Nanobody mutations against archaeal ribonuclease P protein component 1

A tyrosine flanked by two lysines marked one strand of the target, archaeal ribonuclease P protein component 1, a subunit of the enzyme that trims precursor tRNAs. Every structure and binding outcome described here came from computation rather than experiment.

Target sequence: MLQQEKKRQQALQILKTNFINSFLENKLHPQIKGRVINETKNSFLVETNQGEKRTLKQNNIFTFTFQDKKKYKINGNLLVGNIWERLKKY

Starting nanobody (VHH): EVQLVESGGGVVQPGRSLRLSCAASGFTLSDYETHWVRQAPGKGLEWIGYIVLISYTEYNPSLKSLVTISRDDSTNTLYLQMNSLRAEDTAIYYCAKEDSQISLEGDLDDLDYWGKGTLVTVSS

Modelled complex:
């Protein structure tokens, strides 16, 4: 019970987060890993060691490392849309 | 109501193969991570792997060469194929669902729904 509410509150905080400058790894396309430099409704633009690469949010699994150094595994389908659209769905 | 029902366990000889099934209801398998986990007698839980999305899988590196996880979306059924079985593969095998789609990586505490398990005994 407390663990499920804690999980819900953590999810809400992540959905409110500005992903710019976080470290992203796409688990389905591991060559796409690096700093998030831009975000659109449906994609992230990622600065990788092989240049800038765009990855779609939908049907991908990402890990994000924020300033807290923890790796959050996030289903990209939850991230489609701007912050308002994501919070309304959640 | 989320339900997970494992089947296909039994006694098998070493070197043989076995496919376990997990019938899922109350959710769509492609939307949520669904995991296989096993527990050998007197041992802790050992994570095997999961499947999500179209066909994305991850496996415990120590088991990756021995197992394959697959799914039939038309029957909402999860499978675990095990090959070249050994005595140390004797265990209760569980399927389990992660409720959250945001989690800390590698945390078994995130598995919210569990089946009752199916016993696999590898014995000559």
């Amino acid at each position: 019970m407390l663990q499920q509410e804690k999980k819900r509150q953590q999810a809400l905080q992540i959905l409110k987060t500005n992903f710019i400058n976080s470290f992203l790894e796409n688990k389905l396309h591991p060559q796409i890993k690096g700093r998030v430099i831009n975000e659109t409704k449906n994609s992230f633009l990622v600065e990788t060691n092989q240049g800038e690469k765009r990855t779609l949010k939908q049907n991908n699994i990402f890990t994000f490392t924020f300033q807290d150094k923890k790796k959050y595994k996030i289903n990209g389908n939850l991230l489609v849309g701007n912050i308002w659209e994501r919070l309304k769905k959640y | 109501e989320v339900q997970l029902v494992e089947s296909g366990g039994g006694v098998v000889q070493p070197g043989r193969s076995l496919r376990l099934s997990c019938a899922a209801s109350g959710f769509t398998l492609s939307d949520y991570e669904t995991h296989w986990v096993r527990q050998a007698p007197g041992k802790g839980l050992e994570w095997i792997g999961y499947i999500v999305l179209i066909s994305y899988t991850e496996y415990n590196p120590s088991l990756k060469s021995l197992v394959t996880i697959s799914r039939d979306d038309s029957t909402n059924t999860l499978y675990l194929q095990m090959n070249s079985l050994r005595a140390e593969d004797t265990a209760i095998y569980y399927c389990a669902k992660e409720d959250s789609q945001i989690s800390l990586e590698g945390d078994l505490d995130d598995l919210d729904y569990w089946g009752k398990g199916t016993l696999v005994t590898v014995s000559s």

Numbering runs sequentially along each chain, not by an antibody scheme, and residues belong to the nanobody unless marked as the target's. Each mutant was made from and compared with the reference, the best design at that point. The first reference was the starting nanobody, which could not be placed confidently on the target.

E58→W/E105→S was likely a setback for predicted binding. It removed one acid from CDR2 and another from CDR3, but neither design had a reliable pose, so no contacts could explain the result.

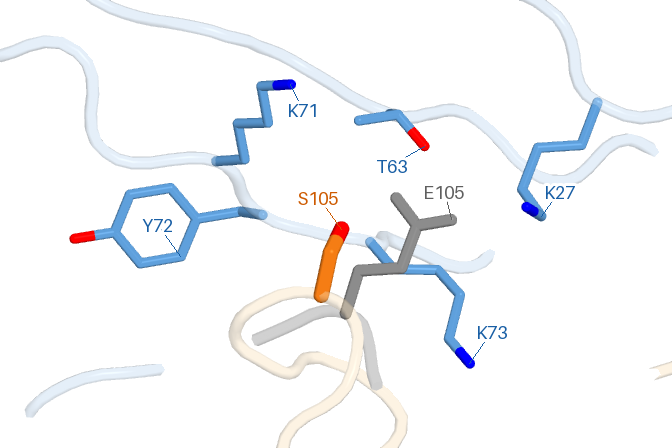
E105→S with target K27, T63, K71, Y72 and K73, showing the old side chain in gray, the new in orange and target residues in blue. Throughout, dashed lines are the polar contacts of just the one model drawn; the discussion ignores those that don't recur across predictions.

The predicted change in binding for V52→T/L53→M was a decrease. These CDR2 mutations introduced a hydroxyl and a more flexible hydrophobic chain. The pose remained uncertain, leaving the cause open.

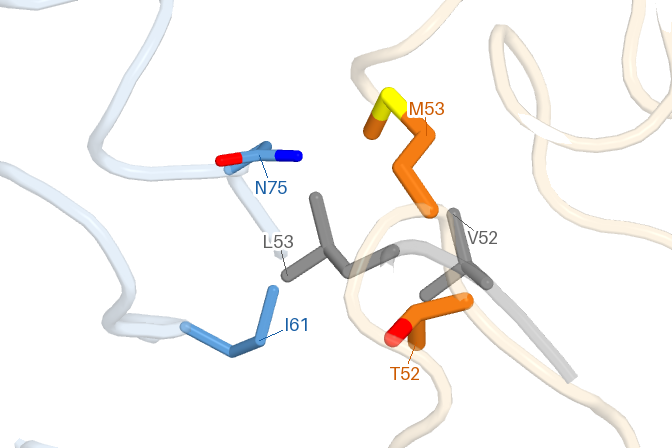
V52→T/L53→M with target I61 and N75, the old binder laid onto the new pose.

In the E98→Q/S100→L mutant, the modelled bond with the target was stronger, and this became the reference. A credible pose emerged, with L100 in CDR3 lying against target R8 and Q98 making no lasting contact. Leucine may have suited the arginine's hydrocarbon stem, although the two mutations were not tested separately.

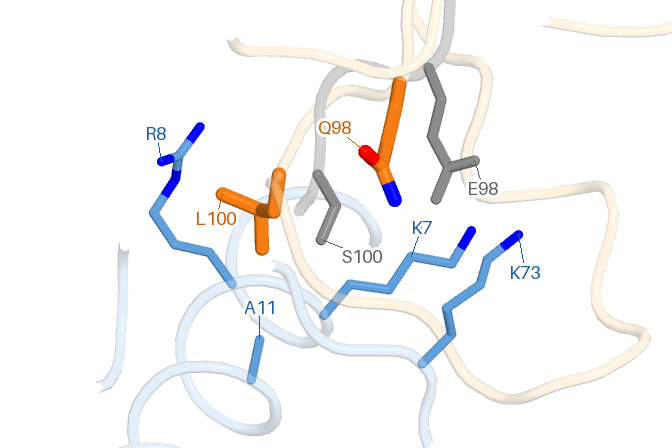
E98→Q/S100→L with target K7, R8, A11 and K73.

Next came E105→P/D110→Y, which gave a tighter predicted binder and was carried forward. E105 had touched target K71 and shared a backbone hydrogen bond with it, whereas P105 rested against target K71 and Y72 without that bond. Y110 lay along target K7, which D110 had only grazed.

Elsewhere, Y56 reached target I61, I102 reached target Y72 and D109 formed a salt bridge with target K7. Y50 lost its hydrogen bond to target K73, and L104 left target K70. The broader packing plausibly outweighed these losses.

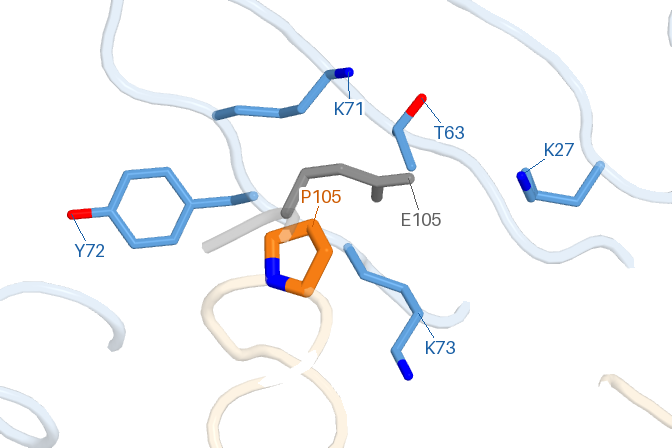
E105→P with target K27, T63, K71, Y72 and K73.

Introduced into this reference, Y110→N/D112→E was a setback for computed binding. N110 scarcely reached target K7, and the longer acid at 112 traded a salt bridge with target R8 for packing and a hydrogen bond with target Q4. L100 came away from target R8 and L12, and D107 lost its salt bridge to target K7. New hydrogen bonds from Y50 to target K73 and from the D109 backbone to target K7 apparently did not compensate.

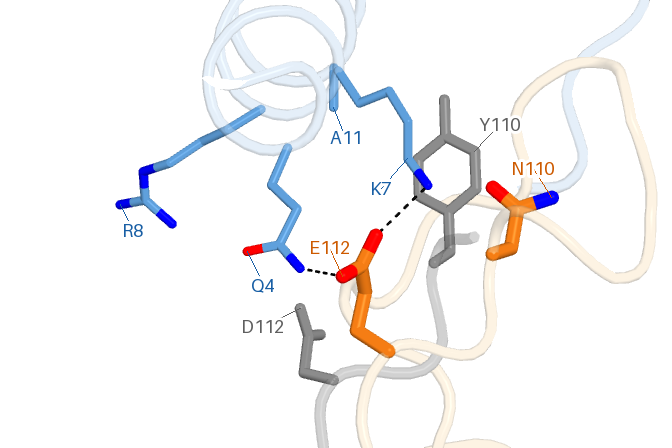
Y110→N/D112→E with target Q4, K7, R8 and A11.

The predicted effect of D99→E on binding was about neutral, and the reference stayed. D99 in CDR3 had only brushed target R8, and E99 kept the charge while making no steady contact, so there was probably little to lose.

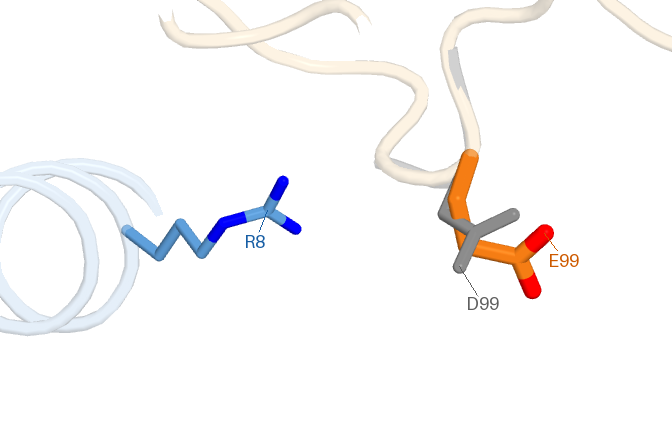
D99→E with target R8.

L111→T was likely a large setback for predicted binding, and the mutant had no dependable pose. The marginal contact of L111 with target Q4 did not explain this. The leucine may have supported the shape of CDR3 in a way that a smaller, polar residue could not.

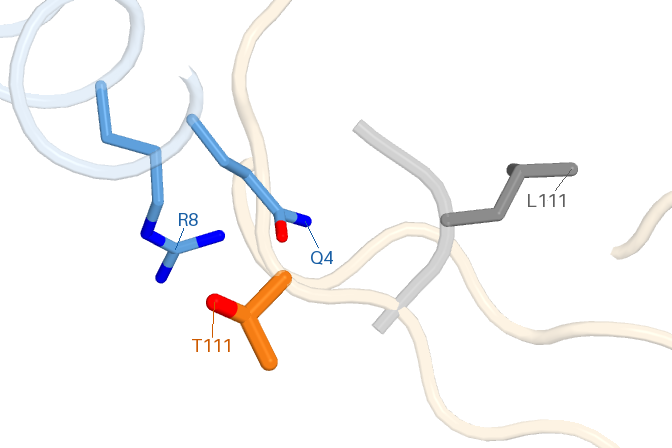
L111→T with target Q4 and R8, the mutant laid onto the earlier design's pose.

For E33→Q/E58→Y, the computed change in binding was a large decrease. E33 in CDR1 had formed a salt bridge with target K73, and E58 in CDR2 another with target K27. With both charges gone, the nanobody could no longer be placed reliably, suggesting that at least one pair helped to anchor it.

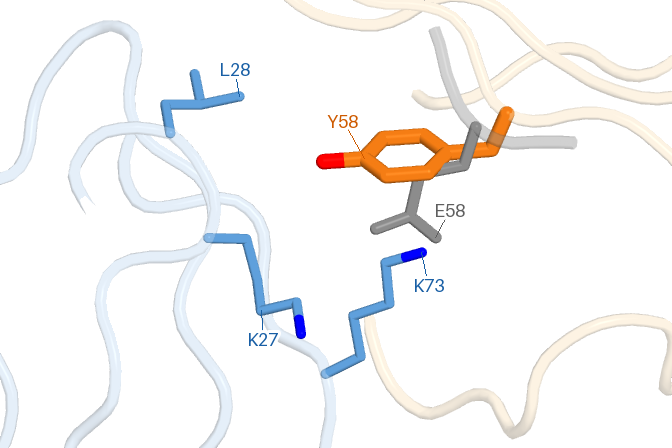
E58→Y with target K27, L28 and K73.

In the L104→F/D109→L mutant, predicted binding was weaker than in the reference. F104 lay against target K71, whereas L104 had met target Y72. L109 kept the backbone hydrogen bond to target Q4 but replaced the salt bridge to target K7 with simple packing. Either shift could have been costly, even though Y50 regained its hydrogen bond to target K73.

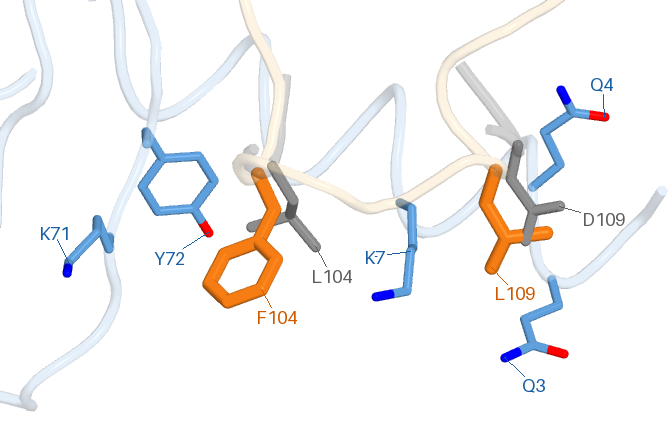
L104→F/D109→L with target Q3, Q4, K7, K71 and Y72.

When L104→Q was evaluated, the result was a far tighter predicted binder, which became the reference. Both side chains packed against target Y72, so the contacts did not account for the gain. An amide may have been more comfortable than leucine beside this lysine-rich strand.

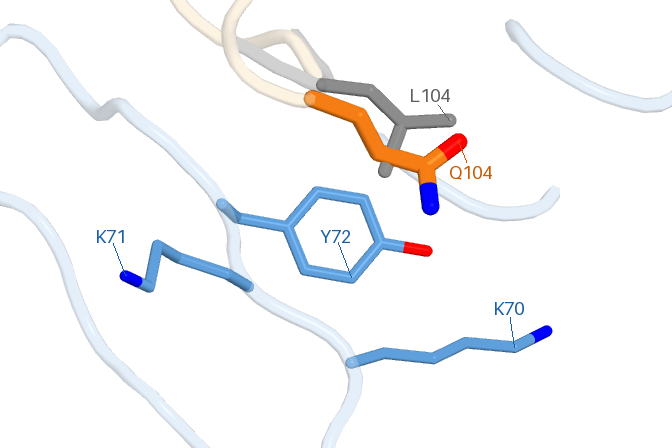
L104→Q with target K70, K71 and Y72.

Introduced into CDR3, P105→N/L111→S was a major setback for modelled binding. It removed the proline ring that had rested on target K71 and Y72, along with the leucine that had skimmed target Q4, and no trustworthy pose remained. This echoed L111→T, though the loss of proline could also have contributed.

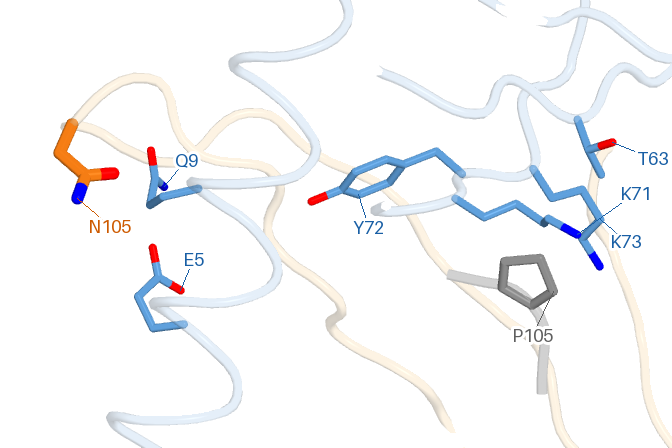
P105→N with target E5, Q9, T63, K71, Y72 and K73, the mutant laid onto the earlier design's pose.

The effect of E58→W/Q101→T on predicted binding was strongly negative. W58 touched target K27 but could not replace the salt bridge, and L53 lost contact with target N59 and N60. Like Q101, T101 shared a backbone hydrogen bond with target N75 and packed against target N75 and L78. The contacts pointed toward the missing acid, without clearing the threonine.

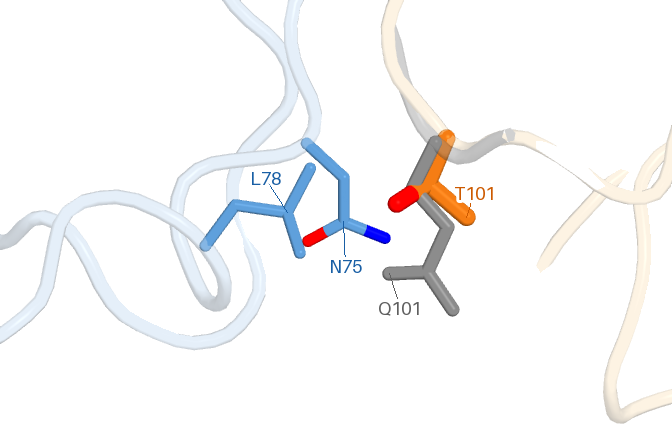
Q101→T with target N75 and L78.

Y50→F/I102→E was likely a severe setback for computed binding, and it left the pose unresolved. Y50 in CDR2 had leaned on target K73, while I102 in CDR3 had nestled among target A11, I14, L15, Y72, I74 and L78. Putting a charge into that hydrophobic pocket was the more obvious suspect, although the tyrosine hydroxyl disappeared at the same time.

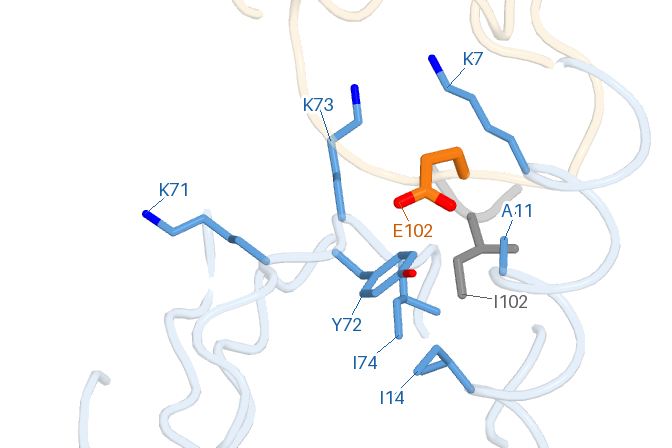
I102→E with target K7, A11, I14, Y72 and I74, the mutant laid onto the earlier design's pose.

The modelled change in binding for P105→W was a steep decrease. Tryptophan settled against target K73 instead of target K71 and Y72. Proline's compact ring and restricted backbone probably fitted this stretch of strand better.

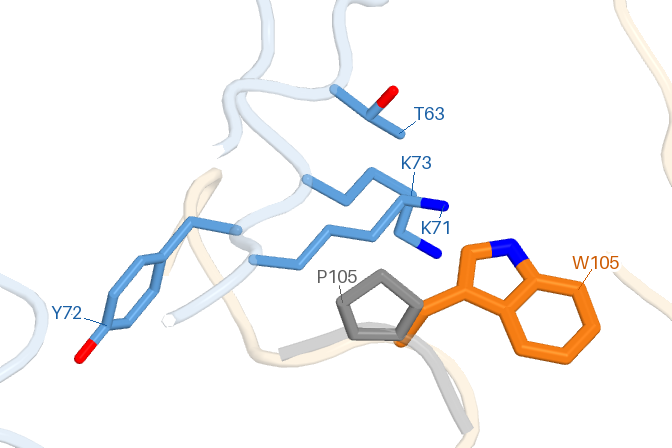
P105→W with target T63, K71, Y72 and K73.

In the I102→L/D107→L mutant, the expected bond with the target was far weaker. L102 still met target A11, I14, L15 and I74, but no longer target Y72 or L78. L107 gave up the salt bridge to target K7 and found no stable partner, and D109 lost its backbone hydrogen bond to target Q4. Both pocket fit and charge may have mattered.

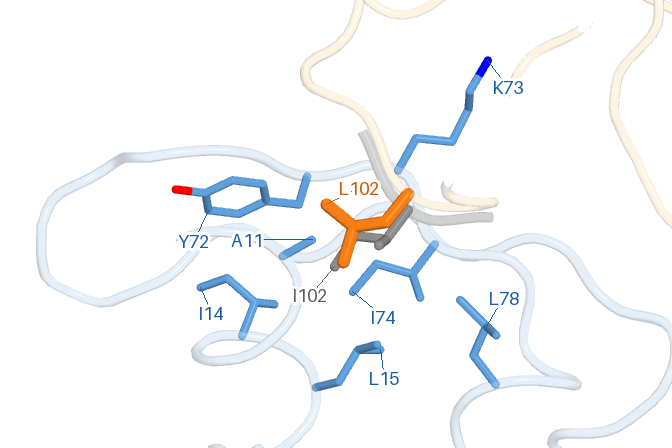
I102→L with target A11, I14, L15, Y72, I74 and L78.

G106→N, evaluated next, gave a binder predicted to be about as tight as the reference, and it was not kept. Neither residue at this CDR3 position held a contact with the target, which may explain the tolerance.

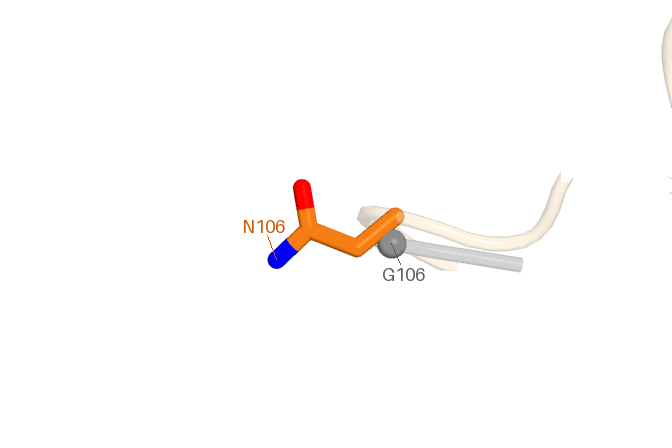
G106→N, with no target residue close enough to be drawn.

Introduced together, Q101→G/Q104→I made a roughly neutral change to predicted binding, leaving the reference in place. G101 retained the backbone hydrogen bond with target N75 but shed the packing against target N75 and L78, and I102 also left target L78. I104 met target Y72 as Q104 had. The side chain at 101 seemed dispensable, unless the two mutations offset each other.

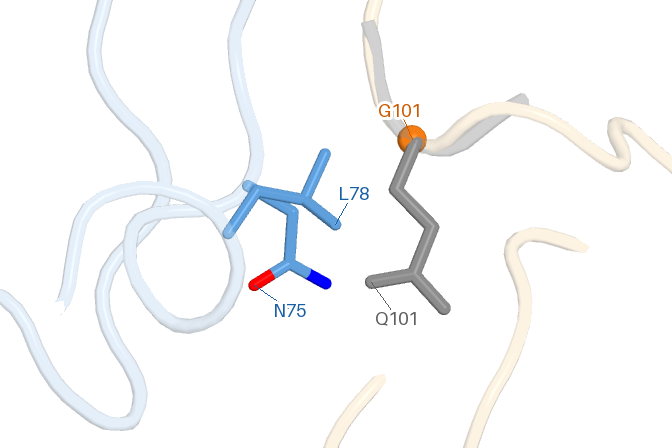
Q101→G with target N75 and L78.

The computed effect of I54→G/Q101→G on binding was positive, and both mutations were kept. Position 54 in CDR2 had no steady contact before or after, but nearby Y56 gained a hydrogen bond to the backbone of target K27. G101 again kept only its backbone bond with target N75, and I102 again left target L78. Glycine at 54 may have let CDR2 settle differently, though it was never tested alone.

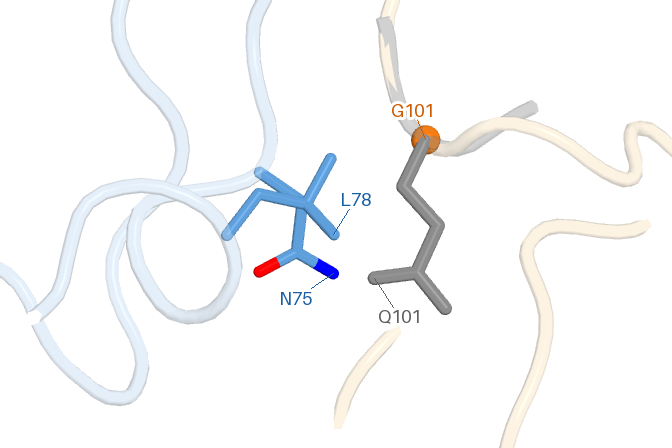
Q101→G with target N75 and L78.

That mutant was the best design overall, carrying I54→G/E98→Q/S100→L/Q101→G/L104→Q/E105→P/D110→Y. It had a confidently modelled interface and was predicted to bind far better than the starting nanobody.

Final sequence: EVQLVESGGGVVQPGRSLRLSCAASGFTLSDYETHWVRQAPGKGLEWIGYIVLGSYTEYNPSLKSLVTISRDDSTNTLYLQMNSLRAEDTAIYYCAKQDLGISQPGDLDYLDYWGKGTLVTVSS

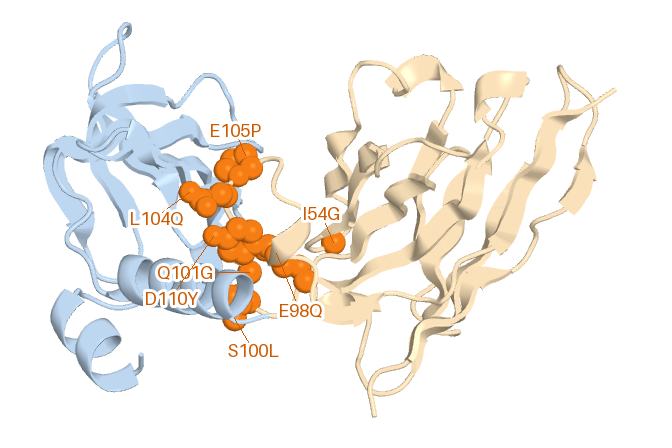
The whole final complex, with the target in pale blue, the binder in pale orange and side chains that differ from the start as orange spheres.

Overall, the predictions favored a hydrophobic anchor surrounded by acids. I102 occupied the pocket of target A11, I14, L15, Y72 and I74, while E33 paired with target K73, E58 with target K27, D107 and D109 with target K7, and D112 with target R8. L100 and Y110 added bulky packing against target R8 and K7, respectively.

Along the target strand, the favored design made backbone hydrogen bonds from G101 to target N75 and from S103 to target K73, with polar Q104 and compact P105 against target Y72. In CDR2, Y50 hydrogen-bonded to target K73, while V52, L53 and Y56 covered the patch around target L28 and I61.

The predictions disfavored tryptophan at 105 and small polar residues at 111, despite how little that leucine touched the target. On the less direct evidence of paired mutations, they also argued against replacing I102, neutralizing the salt-bridging acids or lengthening D112.